The target was an antibiotic biosynthesis monooxygenase from Rhodospirillales: MTGKSMAQGVWQLVRVEVRPDLVEAFLEVQGANAAGSRQEPGCERFQVARARGEEQPGGPAIFYFWEEFRDEAAIDAHRQAPHFQAWKRWLETQPDGAVTRKGIRLEPTGI

The starting nanobody, numbered sequentially along its chain, was: EVQLVESGGGLVQPGGSLRLSCAASGYTVSNLDVGWYRQAPGKGREFVAAIFYNGNTDYADSVKGRFTISRDNSKNTVYLQMNSLRAEDTAVYYCAAEPYDDTYTTYWGQGTQVTVSS

In silico complex, binder last:
Amino acid sequence: MTGKSMAQGVWQLVRVEVRPDLVEAFLEVQGANAAGSRQEPGCERFQVARARGEEQPGGPAIFYFWEEFRDEAAIDAHRQAPHFQAWKRWLETQPDGAVTRKGIRLEPTGI
Amino acid sequence: EVQLVESGGGLVQPGGSLRLSCAASGYTVSNLDVGWYRQAPGKGREFVAAIFYNGNTDYADSVKGRFTISRDNSKNTVYLQMNSLRAEDTAVYYCAAEPYDDTYTTYWGQGTQVTVSS
Repeated sequence: MTGKSMAQGVWQLVRVEVRPDLVEAFLEVQGANAAGSRQEPGCERFQVARARGEEQPGGPAIFYFWEEFRDEAAIDAHRQAPHFQAWKRWLETQPDGAVTRKGIRLEPTGI
Repeated sequence: EVQLVESGGGLVQPGGSLRLSCAASGYTVSNLDVGWYRQAPGKGREFVAAIFYNGNTDYADSVKGRFTISRDNSKNTVYLQMNSLRAEDTAVYYCAAEPYDDTYTTYWGQGTQVTVSS
């Protein structure tokens, strides 16, 4: 970042654990969320990946989302988008513990 | 740290009305996205209605035109006005909240029972 601005990018790293029998449904709803997110004017990147080597036998599938938004207004618009709400409401209607998530908001360093 | 207490459930005849309340504490309600979910016995939980921190609202198709979500900042409370109630609206209703700047934690209330029965 060669010049300082009043607004900085808002990046997020999200880890999601998915009960194995729900992985197909998860990929469908998250695939739609990712595709919709990439069309948002303020979403600069949205990638979904599955963990390589972290999953334990008989344990959950583990996914990571890498998300880059231009500013706070962009992530606020994302939160209200139909594709995001479909994902969130799918998640919140699963049995307790079947799909869990943990996210970290990040600030770009400019490097 | 957000605490939610639902109230206002009860027994009502078809066509009747109820108003549910979701009283928030530990956080200012105007900074929460708040939703109502419901779960009937033997069924999965389903989305009912939401009010975002900025005042925008959204509804499940099955309740549009019958239910209205609203917020009273002076009482730190979200309401669900339920009109023209039907037997299929019978469920435990849960309030759920997410701080608008913390998109990865959902806080849930204990639920309130709504029973629509002749």

Every structure and outcome here was predicted by computation, and none was measured.

## Trial 1

We begin with the binder's Y53→K in CDR2 and Y104→W in CDR3. Y53 had hydrogen-bonded to target D76, while Y104 lay against target Q12, V14, R101 and G103.

The predicted affinity exceeded that of the starting design, making this the current lead. K53 only grazed D76, but W104 kept a hydrogen bond to Q12 and reached target I75, R79 and F84. That packing may have helped, though neither substitution was tested alone.

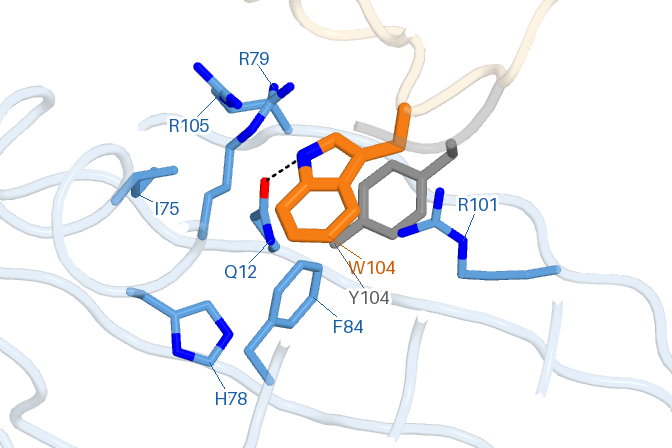
Y104→W near target Q12, I75, R79 and F84, with the old side chain gray, the new one orange and target residues blue. The close-ups each come from a single predicted structure, whose polar contacts are dashed; a bond that most other predictions lack is treated as absent in the text.

## Trial 2

Next came A50→P in CDR2 and P99→V in CDR3. A50 had brushed target R89, and P99's backbone hydrogen-bonded to target R79.

This binder was predicted to underperform the current lead badly. V99 made no lasting contact, and the neighboring E98 lost its backbone bond to R79. Moving prolines, which restrict the backbone, may have distorted either segment.

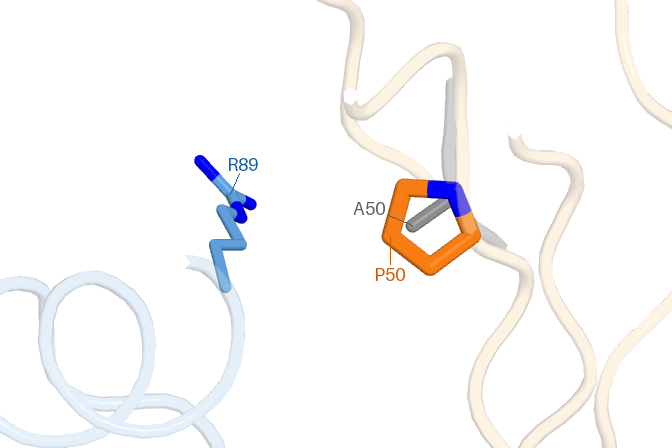
A50→P beside target R89.

## Trial 3

This trial combined D58→P in CDR2 with P99→E, Y100→F and T106→I in CDR3. On the target, D58 had paired with R89, P99 and Y100 met R79, and T106 hydrogen-bonded to E92.

The computed outcome was a large loss. No reliable pose emerged, so we can only suspect the removal of several polar anchors.

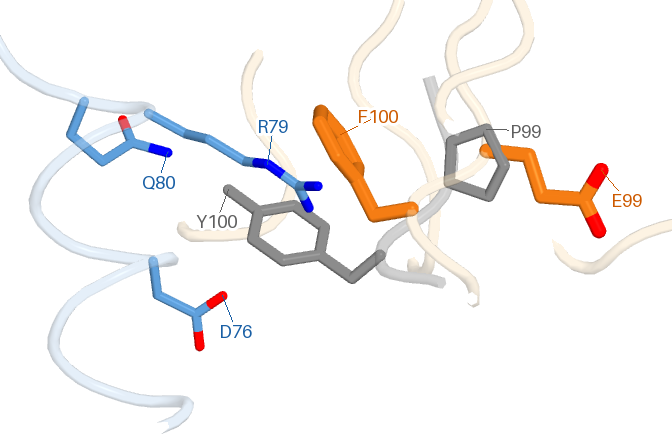
Y100→F and P99→E with target D76, R79 and Q80.

## Trial 4

W104→L replaced the ring lying against target Q12, I75, R79, F84 and R101.

The predicted affinity exceeded the current lead's, and leucine was carried forward. It nestled against target Q12 and G103, keeping the backbone bond to R101, while binder T106 gained a hydrogen bond to target K88. A compact hydrophobe apparently fitted these strands better, despite touching less.

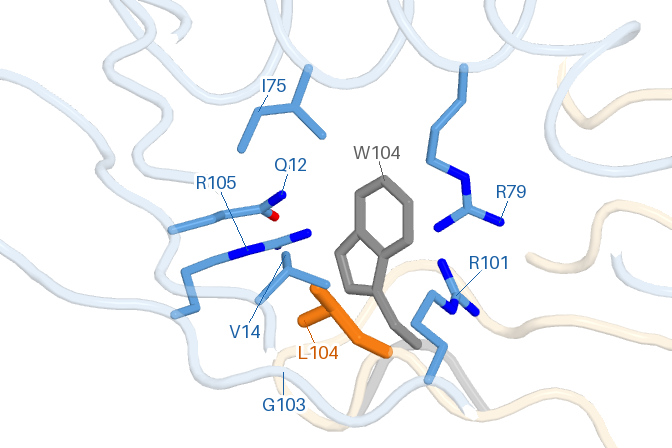
W104→L among target Q12, V14, R101 and G103.

## Trial 5

Here A50→F accompanied E98→D, Y100→K and D101→E. E98 had formed salt bridges with target R79, K88 and R101, and Y100 rested on target D76 and R79. A50 and D101 were peripheral.

The binder was predicted to underperform the current lead. F50 found target K88 and R89, but the shorter D98 missed R101, and K100 gave up the tyrosine's packing. Either loss could have mattered.

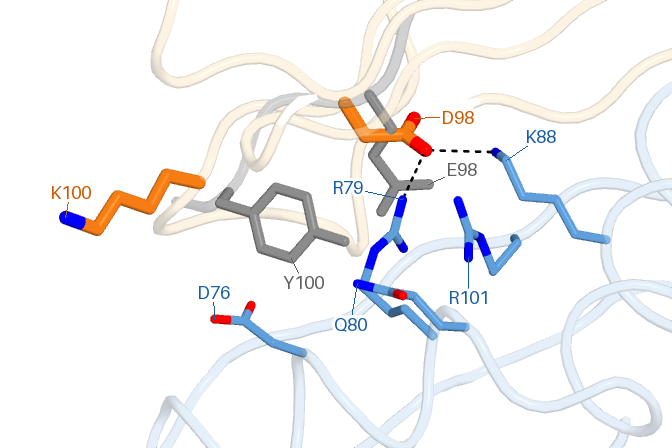
E98→D and Y100→K near target D76, R79, K88 and R101.

## Trial 6

The substitutions were F52→H and N56→S in CDR2, with P99→I and L104→M. On the target, F52 had covered Q80 and Q85, N56 skimmed Q80, P99 bonded to R79, and L104 met Q12 and G103.

The modelled outcome was a loss. H52 retained only Q85, M104 shifted toward target V14, and binder D33 traded target R79 for K88. A looser hold on R79 and Q80 may explain it.

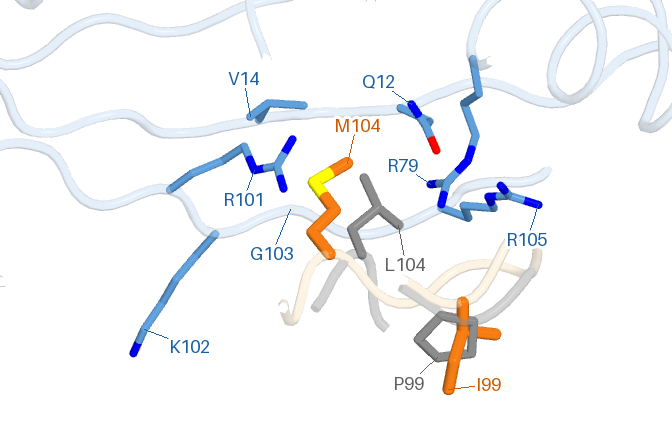
L104→M and P99→I near target V14, R79, R101 and G103.

## Trial 7

Now came A50→G, F52→Y, N54→D and D102→P. On the target, A50 had grazed R89, F52 and N54 met Q80, and D102 formed a salt bridge with R105.

The predicted affinity trailed the current lead's. Yet Y52 added a hydrogen bond to R89, and P102 lay along target G103 to R105. The R105 salt bridge was gone, but the contacts gave no clear explanation.

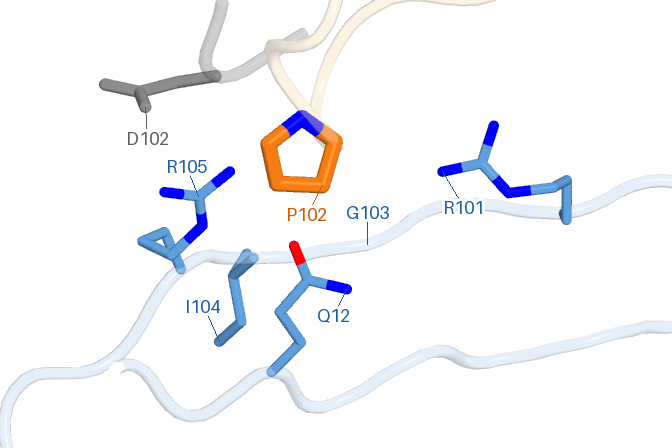
D102→P near target Q12 and G103 to R105, with the old binder laid onto the new pose.

## Trial 8

This set was K53→Y, Y100→R, T103→P and L104→F. K53 and Y100 had both engaged target D76, T103 skimmed target G103, and L104 met target Q12 and G103.

The binder was predicted to roughly match the current lead, which stayed. R100 paired with D76 and F104 spread across the target's strands, but binder E98 and P99 lost their backbone bonds to R79. Gains and losses may have cancelled.

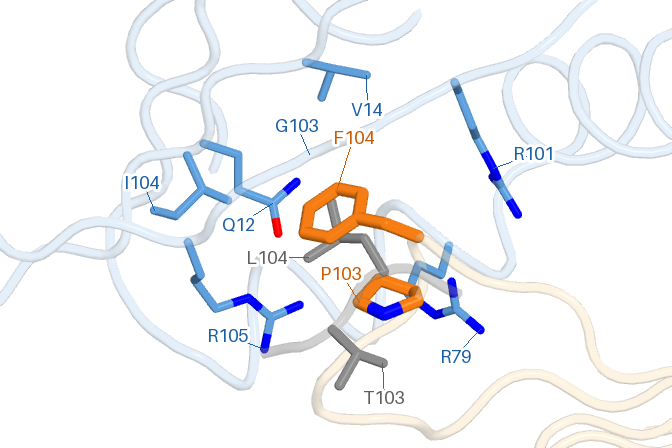
L104→F and T103→P near target Q12, V14, R79 and R101.

## Trial 9

Within CDR3 came Y100→D, D102→Y, T103→P and L104→I. On the target, Y100 had rested on D76 and R79, D102 paired with R105, and T103 and L104 lay by G103.

The computed outcome was an improvement, and all four entered the current lead. Binder I104 packed against target Q12, V14, G103 and I104, bonding backbone to backbone with G103. Y102 also met target I104, and D100's backbone bonded to R105. The loop seemed better seated along the strand, though the credit could not be divided.

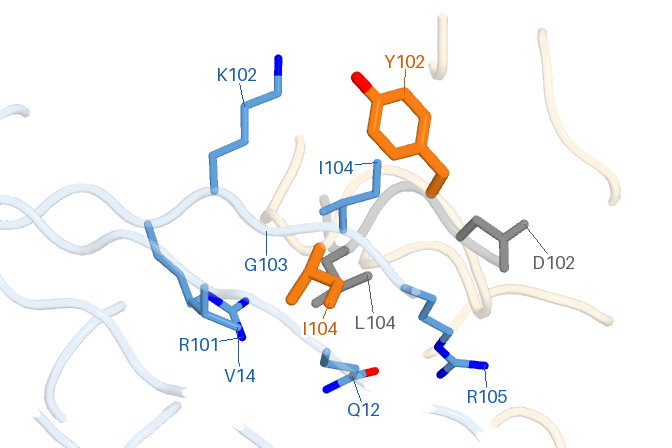
L104→I and D102→Y against target Q12, V14, G103 and I104.

## Trial 10

D101→E lengthened a binder side chain that had only brushed target R105.

The predicted affinity fell short of the current lead's. E101 remained peripheral, while binder E98 lost packing on target K88 and binder I104 left target V14. The extra carbon perhaps unsettled the loop.

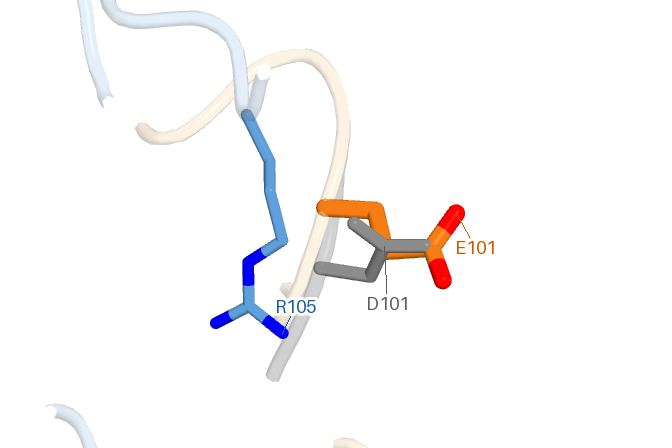
D101→E beside target R105.

## Trial 11

E98→I removed the binder's carboxylate from among target R79, K88 and R101, and from near the like-charged E92.

This binder was predicted to underperform the current lead. I98 kept the backbone bond to R79 but could form no salt bridges. Their attraction apparently outweighed any repulsion from E92.

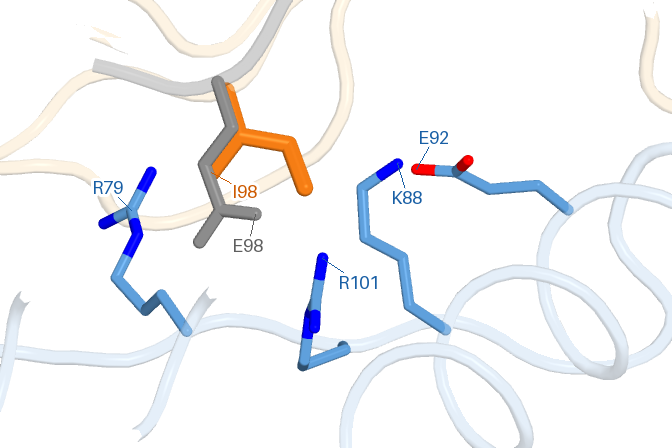
E98→I among target R79, K88, E92 and R101.

## Trial 12

This trial combined K53→Y, D100→Y, P103→T and I104→F. On the target, K53 had paired with D76, D100 bonded to R105, P103 skimmed K102 and G103, and binder I104 bonded to G103.

The modelled outcome was a loss. F104 packed on the same residues as isoleucine, but the backbone bonds to G103 and R105 disappeared. Packing alone may not have kept the loop aligned.

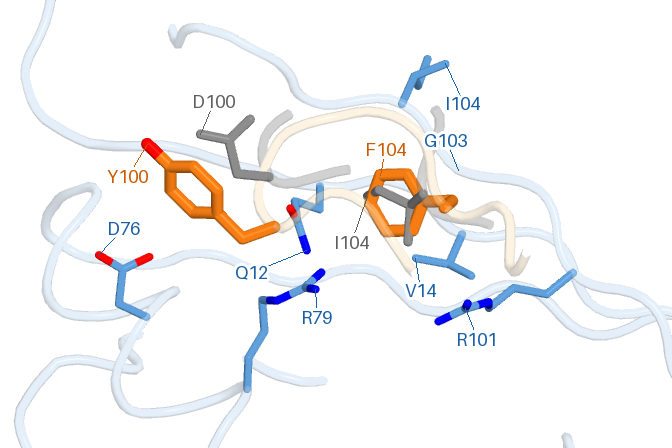
I104→F and D100→Y near target Q12, V14, R79 and G103.

## Trial 13

D100→Q and P103→N replaced the residue bonded to target R105 and the proline beside target G103.

The predicted affinity trailed the current lead's. Q100 turned to target R79, while binder Y102 and I104 lost packing on target I104 and V14, respectively. The loop may have slipped without its proline or aspartate.

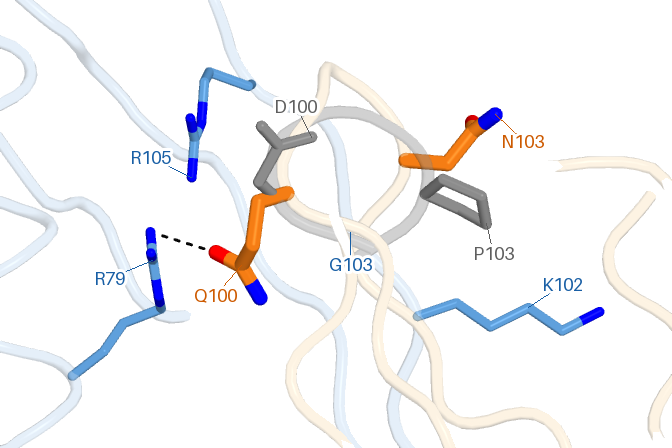
D100→Q and P103→N near target R79, G103 and R105.

## Trial 14

I104→E put a charge where the binder had packed against target Q12, V14, G103 and I104.

The binder was predicted to fall far below the current lead. E104 gained a salt bridge with target R101, but approached the like-charged E67 and lost the backbone pairing with G103. This partly nonpolar patch probably accommodated a carboxylate poorly.

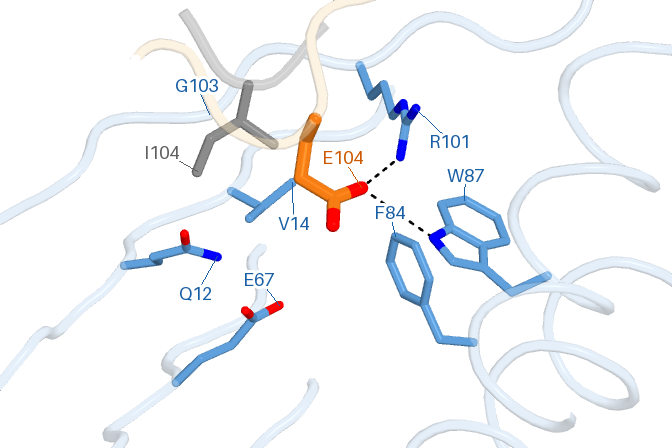
I104→E near target V14, E67, R101 and G103.

## Trial 15

Y102→D exchanged the ring resting on target I104 for the original aspartate.

The computed outcome was a large loss. D102 found no stable partner, not even its former one, target R105, and binder E98 lost its salt bridges to R79 and R101. In this remodelled loop, the tyrosine seemingly supported its neighbors too.

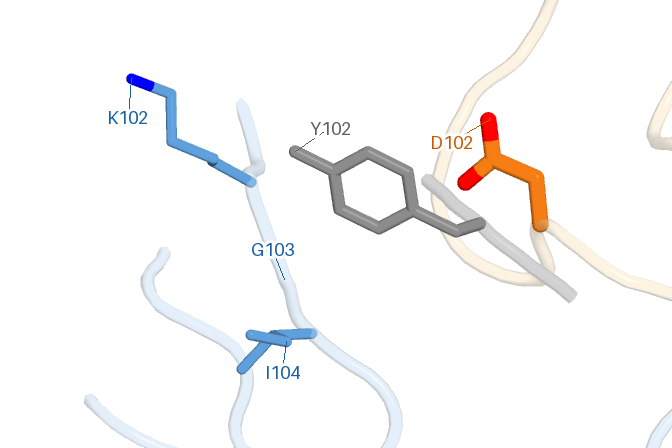
Y102→D beside target K102, G103 and I104.

## Trial 16

E98→A trimmed the side chain bridging target R79, K88 and R101.

The predicted affinity trailed the current lead's. A98 merely grazed R101, and binder D33 and P99 also let go of R79. As with isoleucine, the missing charge was the likely cause.

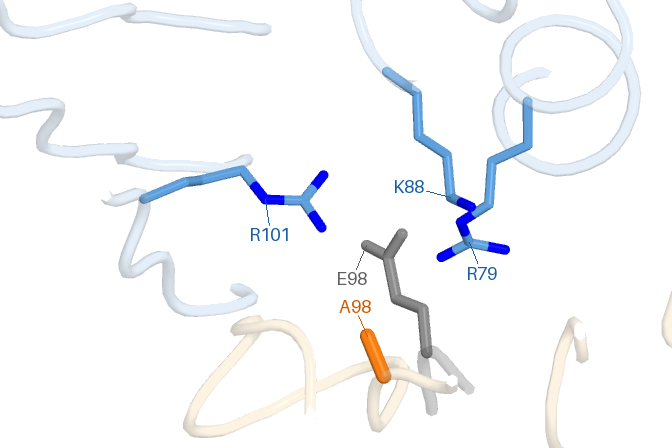
E98→A among target R79, K88 and R101.

## Trial 17

F52→L came with D100→R. F52 had covered target Q80 and Q85, and D100's backbone bonded to target R105.

The binder was predicted to underperform the current lead by a wide margin. R100 gained salt bridges with target E72 and D76, but L52 lost Q85, and binder E98 lost its backbone bond to R79. Either the missing ring or a displaced CDR3 could have been responsible.

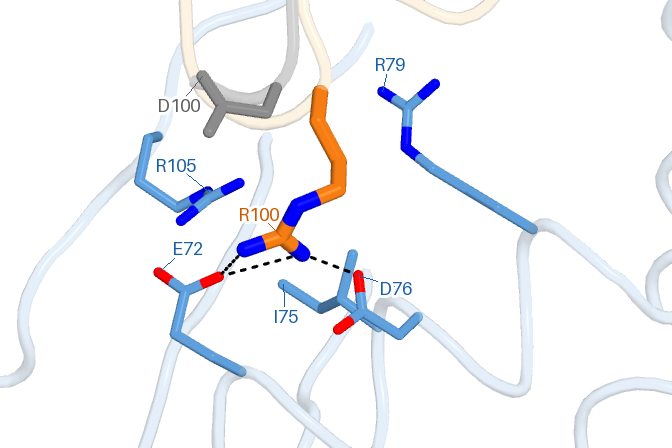
D100→R near target E72, D76, R79 and R105.

## What the predictions favored

The best design came from trial 9 and was predicted to bind far better than the start, with a confidently modelled interface. It carried Y53→K, Y100→D, D102→Y, T103→P and Y104→I: EVQLVESGGGLVQPGGSLRLSCAASGYTVSNLDVGWYRQAPGKGREFVAAIFKNGNTDYADSVKGRFTISRDNSKNTVYLQMNSLRAEDTAVYYCAAEPDDYPITTYWGQGTQVTVSS

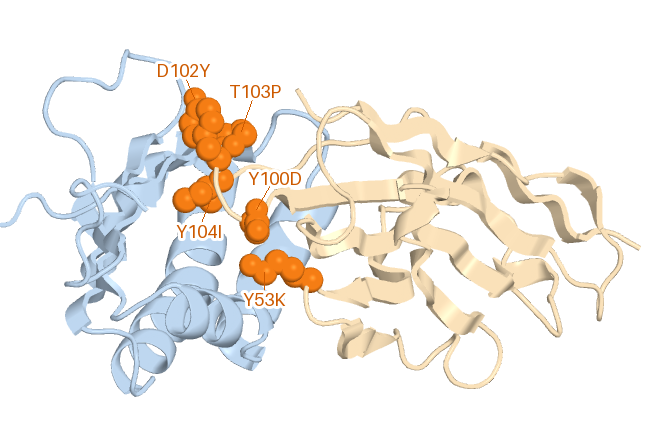
The final complex, with the target pale blue, the binder pale orange and side chains that differ from the start as orange spheres.

So what did this target want? Along its strands, the predictions favored a compact hydrophobe at binder position 104, against target Q12 and V14, and tyrosine at 102, against target I104. Among the basic R79, K88 and R101, they favored the charge and reach of binder E98.

On the target's helices, the best design kept F52 over Q80 and Q85, with salt bridges from binder D33, K53 and D58 to R79, D76 and R89, respectively. Framework Y37, F47 and W108 covered target R89, E92 and T93, while R45 paired with target D96. None of these was tested alone.

The predictions argued against glutamate at binder 101 or 104, aspartate at 102 in the remodelled loop, and a nonpolar residue at 98. Replacing F52 or P99 also fared poorly, though always alongside other substitutions. New salt bridges did not pay off in the models when CDR3 lost its backbone bonds to target R79 or G103.